# A helical minibinder against a Nocardia ESX-1 secretion-associated protein

The target is an ESX-1 secretion-associated protein from Nocardia, or possibly one domain of it. Its binding site is a long, almost entirely helical surface mixing nonpolar and polar side chains.

Target sequence: MVSIDTAAVQGIATDLAVSGQSVLTSAKTLGTAAAQVDPAQTGQMYHEFGAKLSQACVDAAGLLARWGSSIEDCTNALRWALTVYERQEQANTAGVGAAGDVLV

The binder has 68 residues, forming two helices joined by a loop.

Starting sequence: SVFDPLLATADIATVLAKEVIKQDKIYGRKVPGDKALADKKIKIGKKVLKELATNSKLLRQLKELIEG

The two are predicted to dock like this:
Amino acid sequence: MVSIDTAAVQGIATDLAVSGQSVLTSAKTLGTAAAQVDPAQTGQMYHEFGAKLSQACVDAAGLLARWGSSIEDCTNALRWALTVYERQEQANTAGVGAAGDVLV
Amino acid sequence: SVFDPLLATADIATVLAKEVIKQDKIYGRKVPGDKALADKKIKIGKKVLKELATNSKLLRQLKELIEG
């Protein structure tokens, strides 16, 4: 088993959460752009195509938002788990000699 | 593993983003009056694809560090 550098893992998890927020922001901007279709400006010829494409963009933005929320939840849970792991490892290392003495 | 569902979802999101870009390219060519808006959506979609790729790479690196 490879030794875990918990500081490096927490750094990567933070970068992942930041990048996930950037995706979420871009998804919201995409959804806003999709909603900017004005029927009066686009005319009746565009209506069916524009509506279907706008709905597809809204659906994609929804999936990206759900994914971004899941990434945030995962990274938060991981950072909590790493904190617990790091405290347990520190307790185990600090108490190895003491625990060995007591268990005899 | 919590990483595998997230990676699978990122793959699905990537496919959807690519399809949106493809359809906006077709729409902008068929409906020139809306090409500027279609190009704006294409630019946003390409940025999203880059961010998903970056996130997937970070997820795989994190999985490797924890599980490898």

All structures and outcomes here come from computation rather than experiment. Edits always refer to the binder, and each mutant is built from, and compared with, the best design so far.

## The face of the binder's second helix

Q: The starting design has no reliable pose, so the contacts of its Val48 and Leu52 are unknown. Do V48I and L52I leave predicted affinity intact?

A: No, predicted affinity increases greatly, and both edits are kept. Ile48 rests against target Ser26 and Leu64, and Ile52 against target Trp67. Isoleucine may fit this largely nonpolar patch better, though neither edit can be credited separately.

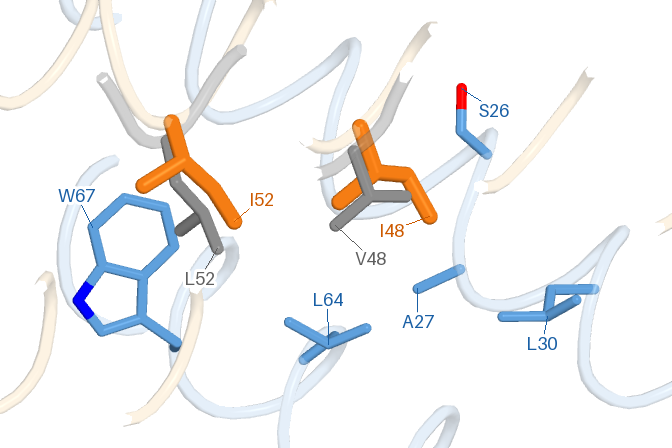
V48I and L52I near target Ser26, Leu64 and Trp67, with old side chains gray, new ones orange and target residues blue. Only one of the repeated predictions is pictured each time, with dashes for its possible hydrogen bonds; the text counts only contacts that most of the models share.

Q: Binder Leu58 touches target Ile12, Asp15 and Leu16. Were the binder to carry L58Y, how would it fare?

A: Likely far better, and the edit is carried forward. Tyr58 keeps those partners and adds target Ser19, while contacts shift elsewhere. Its larger ring and hydroxyl plausibly suit this partly polar surface.

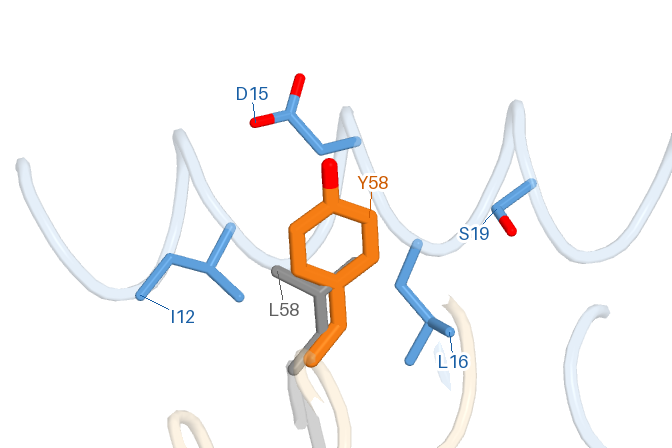
L58Y beside target Ile12, Asp15, Leu16 and Ser19.

## Around the target's tryptophan and serines

Q: Binder Ala10 touches target Trp67, Glu51 meets target Ser22 and Val23 and hydrogen-bonds to Ser26, and Tyr58 covers the patch just described. Would A10F, E51H and Y58N be a gain or a loss?

A: A large predicted loss, with no dependable pose. Crowding at position 10, or losing the glutamate or tyrosine, could each contribute.

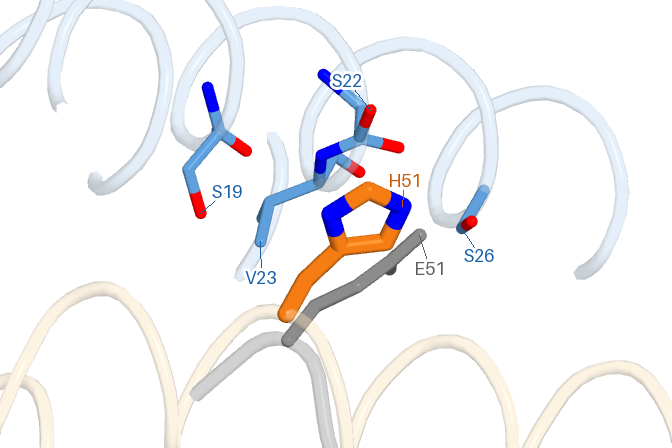
E51H laid onto the earlier design's pose, near target Ser22, Val23 and Ser26.

Q: Binder Asn55 hydrogen-bonds to target Ser19 and touches Leu16, Trp67 and Ile71. How does N55M look for binding, with A10L beside target Trp67 and E51Q beside target Ser26?

A: Poor; predicted binding deteriorates sharply, and the mutant cannot be placed reliably. Methionine lacks asparagine's hydrogen-bonding amide, one possible cause among these edits.

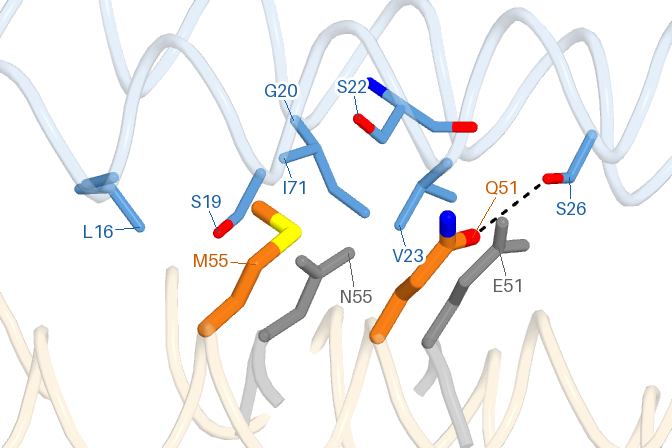
N55M and E51Q with target Ser19, Ser22, Ser26 and Ile71.

Q: Binder Ala10 and Ile52 both touch target Trp67, Ile52 also meets target Leu64, and the binder loop's Asp34 grazes target Thr42. Do A10W, D34Y and I52Y leave affinity intact?

A: No, predicted affinity drops steeply, and no clear pose emerges. Bulky rings may overcrowd the space around target Trp67.

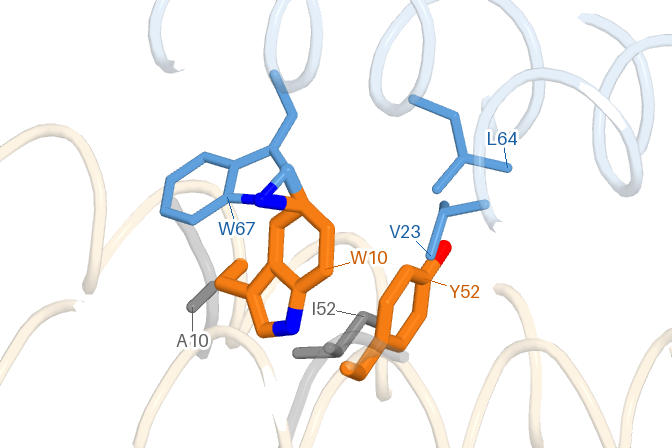
I52Y and A10W with target Val23, Leu64 and Trp67.

## Toward both ends of the second helix

Q: Binder Lys41, early in the second helix, lies against target Leu30 and Ala33. Were the binder to carry K41I, how would it fare?

A: Likely far worse than the best design so far. The pose becomes uncertain, and the contacts do not explain why, since those target neighbours are nonpolar.

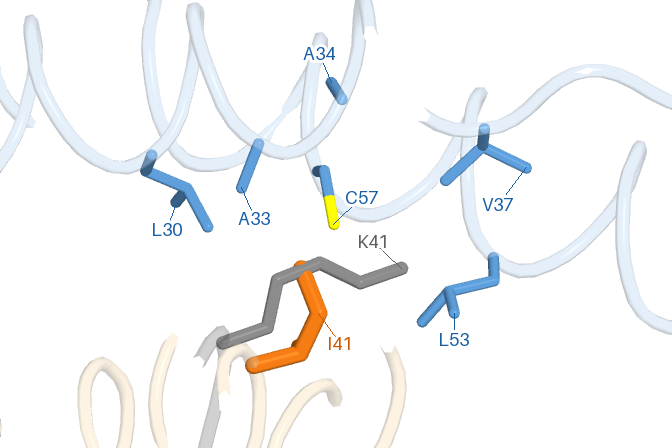
K41I near target Leu30, Ala33 and Leu53.

Q: Binder Leu59 touches target Leu16. Would L59I, together with K41I beside target Leu30 and Ala33, be a gain or a loss?

A: A large predicted loss, again without a trustworthy pose. Adding L59I does not rescue K41I.

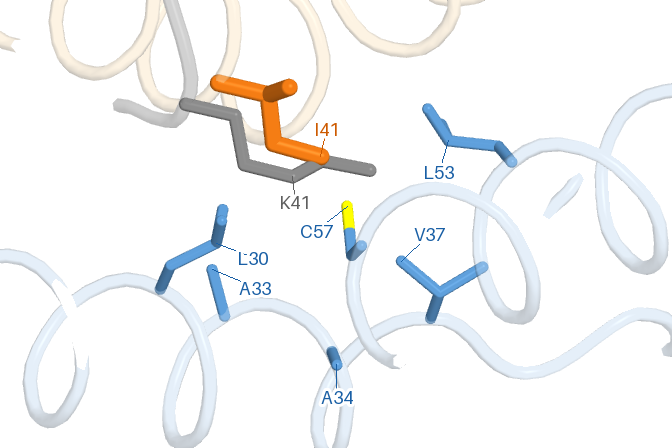
K41I amid target Leu30, Ala33, Val37 and Leu53.

Q: Binder Leu37 covers target Ala33, Gln36 and Val37, Lys47 grazes target Ser26, and Ala10 meets target Trp67. How do A10L, L37A and K47T look?

A: Poor; modelled binding deteriorates greatly. Leu10 and Thr47 keep the old partners, but Ala37 has no stable contact, and binder Leu6 loses its backbone hydrogen bond to target Trp67. Alanine is probably too short, although the other edits may share the blame.

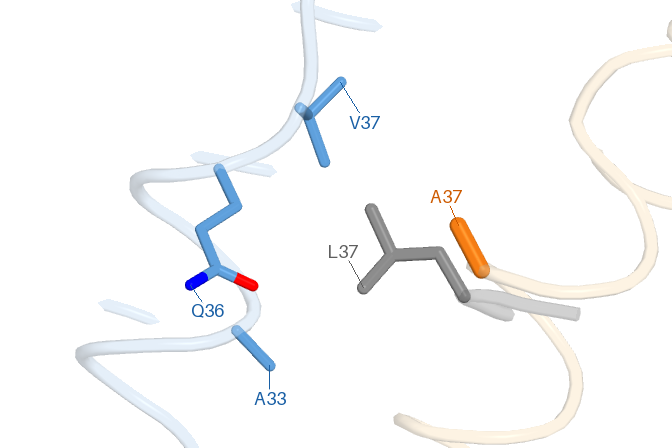
L37A opposite target Ala33, Gln36 and Val37.

Q: Binder Lys40 touches target Ala33, Lys47 skims target Ser26, and Leu62 nestles among target Val9, Ile12, Ala13 and Leu78. Do K40I, K47N and L62F leave affinity intact?

A: No, computed affinity falls sharply, and the mutant has no convincing pose. Phenylalanine might be too large for that pocket, but its effect is not isolated.

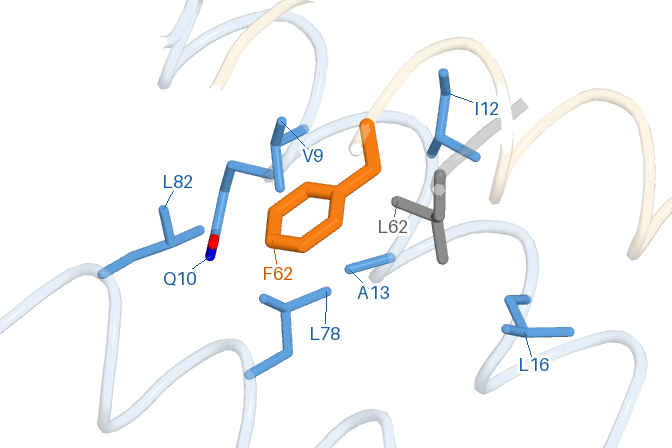
L62F laid onto the earlier design's pose, among target Val9, Ile12, Ala13 and Leu78.

Q: Were the binder to carry only L59I, changing the leucine that touches target Leu16, how would it fare?

A: Likely worse. Ile59 retains target Leu16 and adds Ile71, but distant binder Asp24 and Tyr27 both lose target Leu53. Branching nearer the backbone may shift how the helices sit.

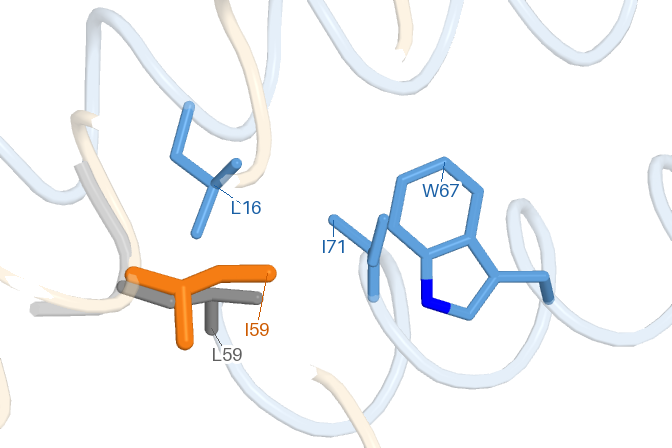
L59I beside target Leu16, Trp67 and Ile71.

## Across both helices and the loop

Q: Binder Leu6 touches target Ser70 and Cys74, and its backbone hydrogen-bonds to Trp67. Binder Val31, in the loop, meets target Tyr46, while Lys47 grazes target Ser26. Would L6F, V31A and K47R be a gain or a loss?

A: A large predicted loss. Phe6 adds target Ile71 but loses the backbone bond, Ala31 makes no lasting contact, and Arg47 hydrogen-bonds to target Ser26. The new interactions apparently fail to offset those lost.

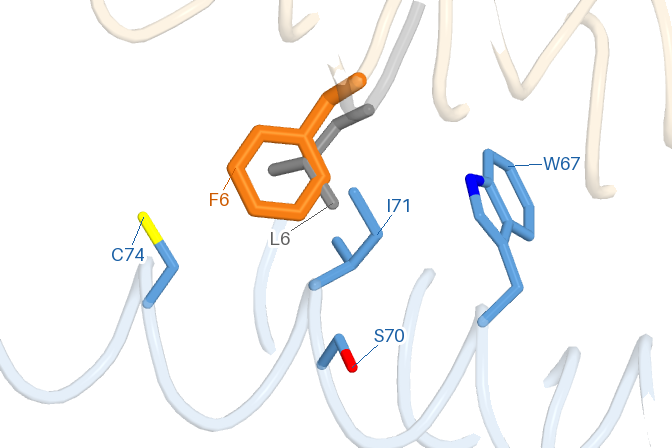
L6F with target Trp67, Ser70, Ile71 and Cys74.

Q: Binder Ile44 rests on target Thr29 and Leu30, Glu51 bonds to target Ser26, and Ile66 touches target Val9 and Leu78. How do I44N, E51V and I66D look?

A: Poor; expected binding is far weaker, with no settled pose. The edits put polar groups against nonpolar patches and remove a hydrogen-bonding side chain, any of which could hurt.

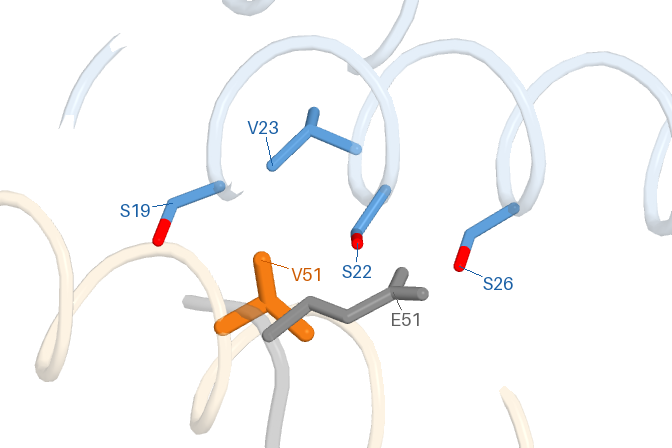
E51V near target Ser22, Val23 and Ser26.

Q: Binder Ala10 contacts target Trp67, and Leu59 contacts target Leu16. Do A10K and L59Y leave affinity intact?

A: No, predicted affinity drops heavily, and placement is uncertain. Every mutant enlarging Ala10 fares badly, suggesting limited room, though each also carries other edits.

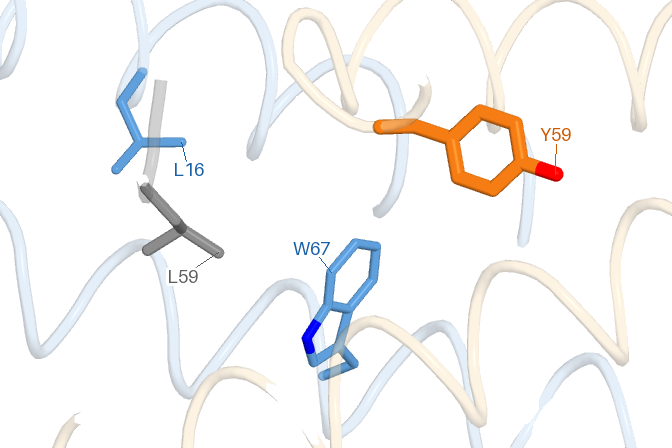
L59Y laid onto the earlier design's pose, beside target Leu16 and Trp67.

Q: Binder Glu51 lies against target Ser22 and Val23 while hydrogen-bonding to Ser26. Were the binder to carry E51D, how would it fare?

A: Likely far worse. Asp51 still touches target Val23 but bonds to Ser22 instead of Ser26; binder Lys47 also bonds to target Ser22. Since the charge is unchanged, glutamate's longer reach probably matters.

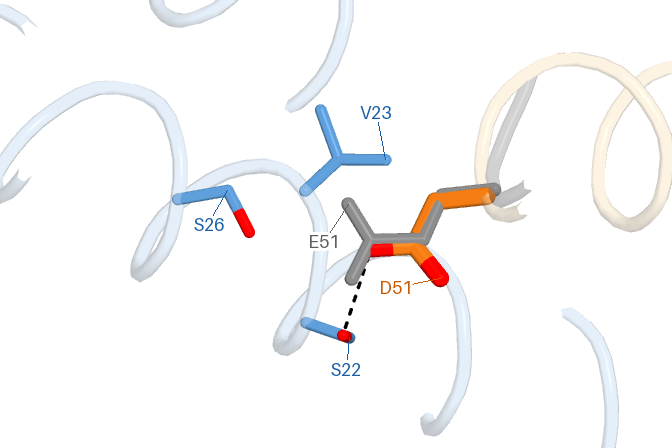
E51D with target Ser22, Val23 and Ser26.

Q: Binder Leu37 meets target Ala33, Gln36 and Val37, Ile44 meets target Thr29 and Leu30, and Lys47 brushes target Ser26. Would L37T, I44D and K47H be a gain or a loss?

A: A large predicted loss. Thr37 holds no steady contact, Asp44 only skims target Thr29, and His47 still brushes target Ser26. Binder Lys41 and Ile48 also lose target Leu30, suggesting that polar replacements loosen this whole stretch.

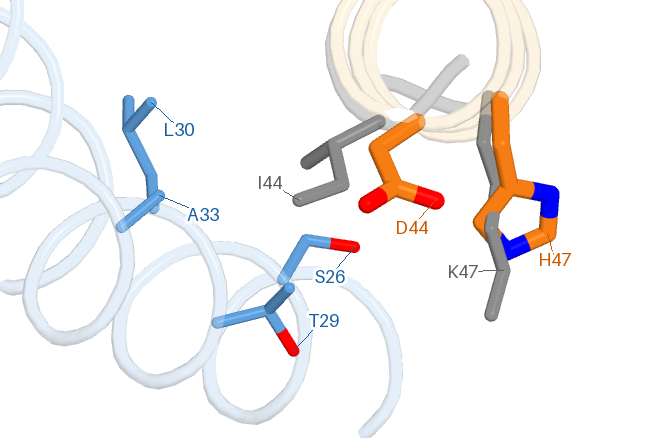
I44D and K47H near target Ser26, Thr29 and Leu30.

Q: Binder Thr9 touches target Trp67, and Lys41 touches target Leu30 and Ala33. Binder Asn55 bonds to target Ser19 and meets Leu16, Trp67 and Ile71. How do T9Q, K41I and N55T look?

A: Promising: predicted binding improves, and all three edits are kept. Gln9 stays on target Trp67, Ile41 meets target Ala33 and Leu53, and Thr55 preserves the bond to target Ser19 while losing Leu16. Binder Val20 gains target Leu30 and Ala56. Because K41I alone fares badly, its effect seems to depend on the accompanying edits, perhaps through altered seating of the helices.

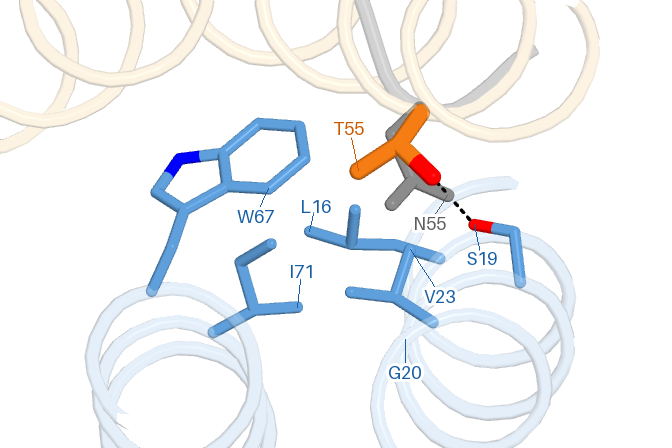
N55T among target Leu16, Ser19, Trp67 and Ile71.

Q: Binder Tyr27, late in the first helix, lies against target Val37, Phe49, Gly50 and Leu53. Does Y27K leave affinity intact?

A: Yes, predicted affinity is about the same, and the edit is not adopted. Lys27 keeps those partners, and binder Pro32 gains target Tyr46. Lysine's hydrocarbon stem may stand in for the ring.

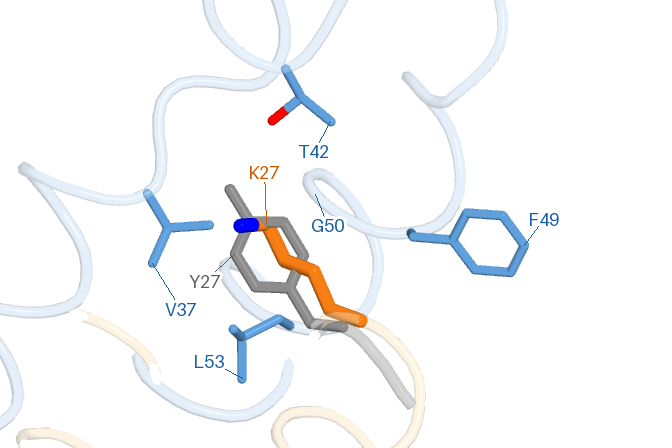
Y27K with target Val37, Phe49, Gly50 and Leu53.

## The whole interface

The best design overall carries T9Q, K41I, V48I, L52I, N55T and L58Y. It has a confidently modelled interface and is predicted to bind far better than the start.

Final sequence: SVFDPLLAQADIATVLAKEVIKQDKIYGRKVPGDKALADKIIKIGKKILKEIATTSKYLRQLKELIEG

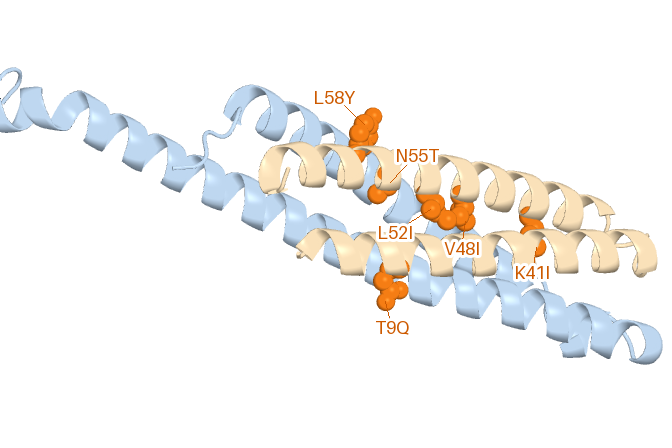
The final complex, with the target pale blue, the binder pale orange and side chains that differ from the start as orange spheres.

The predictions favor a nonpolar stripe along the binder's second helix: Leu37 and Ile44 near the loop, Ile48 and Ile52 against target Leu64 and Trp67, and Leu59 and Leu62 by target Leu16. Position 58 prefers tyrosine to leucine. Facing the target's serines, they favor glutamate's reach at 51 and a compact hydrogen-bonding residue at 55. On the first helix, they favor retaining Leu6 and a small Ala10 beside target Trp67, while position 27 accepts tyrosine or lysine.

They disfavor Asp51, Ile59, and Ile41 introduced alone. Less certainly, because the edits come in groups, they also disfavor extra bulk around target Trp67 or at binder position 62, and short or polar replacements within the nonpolar stripe.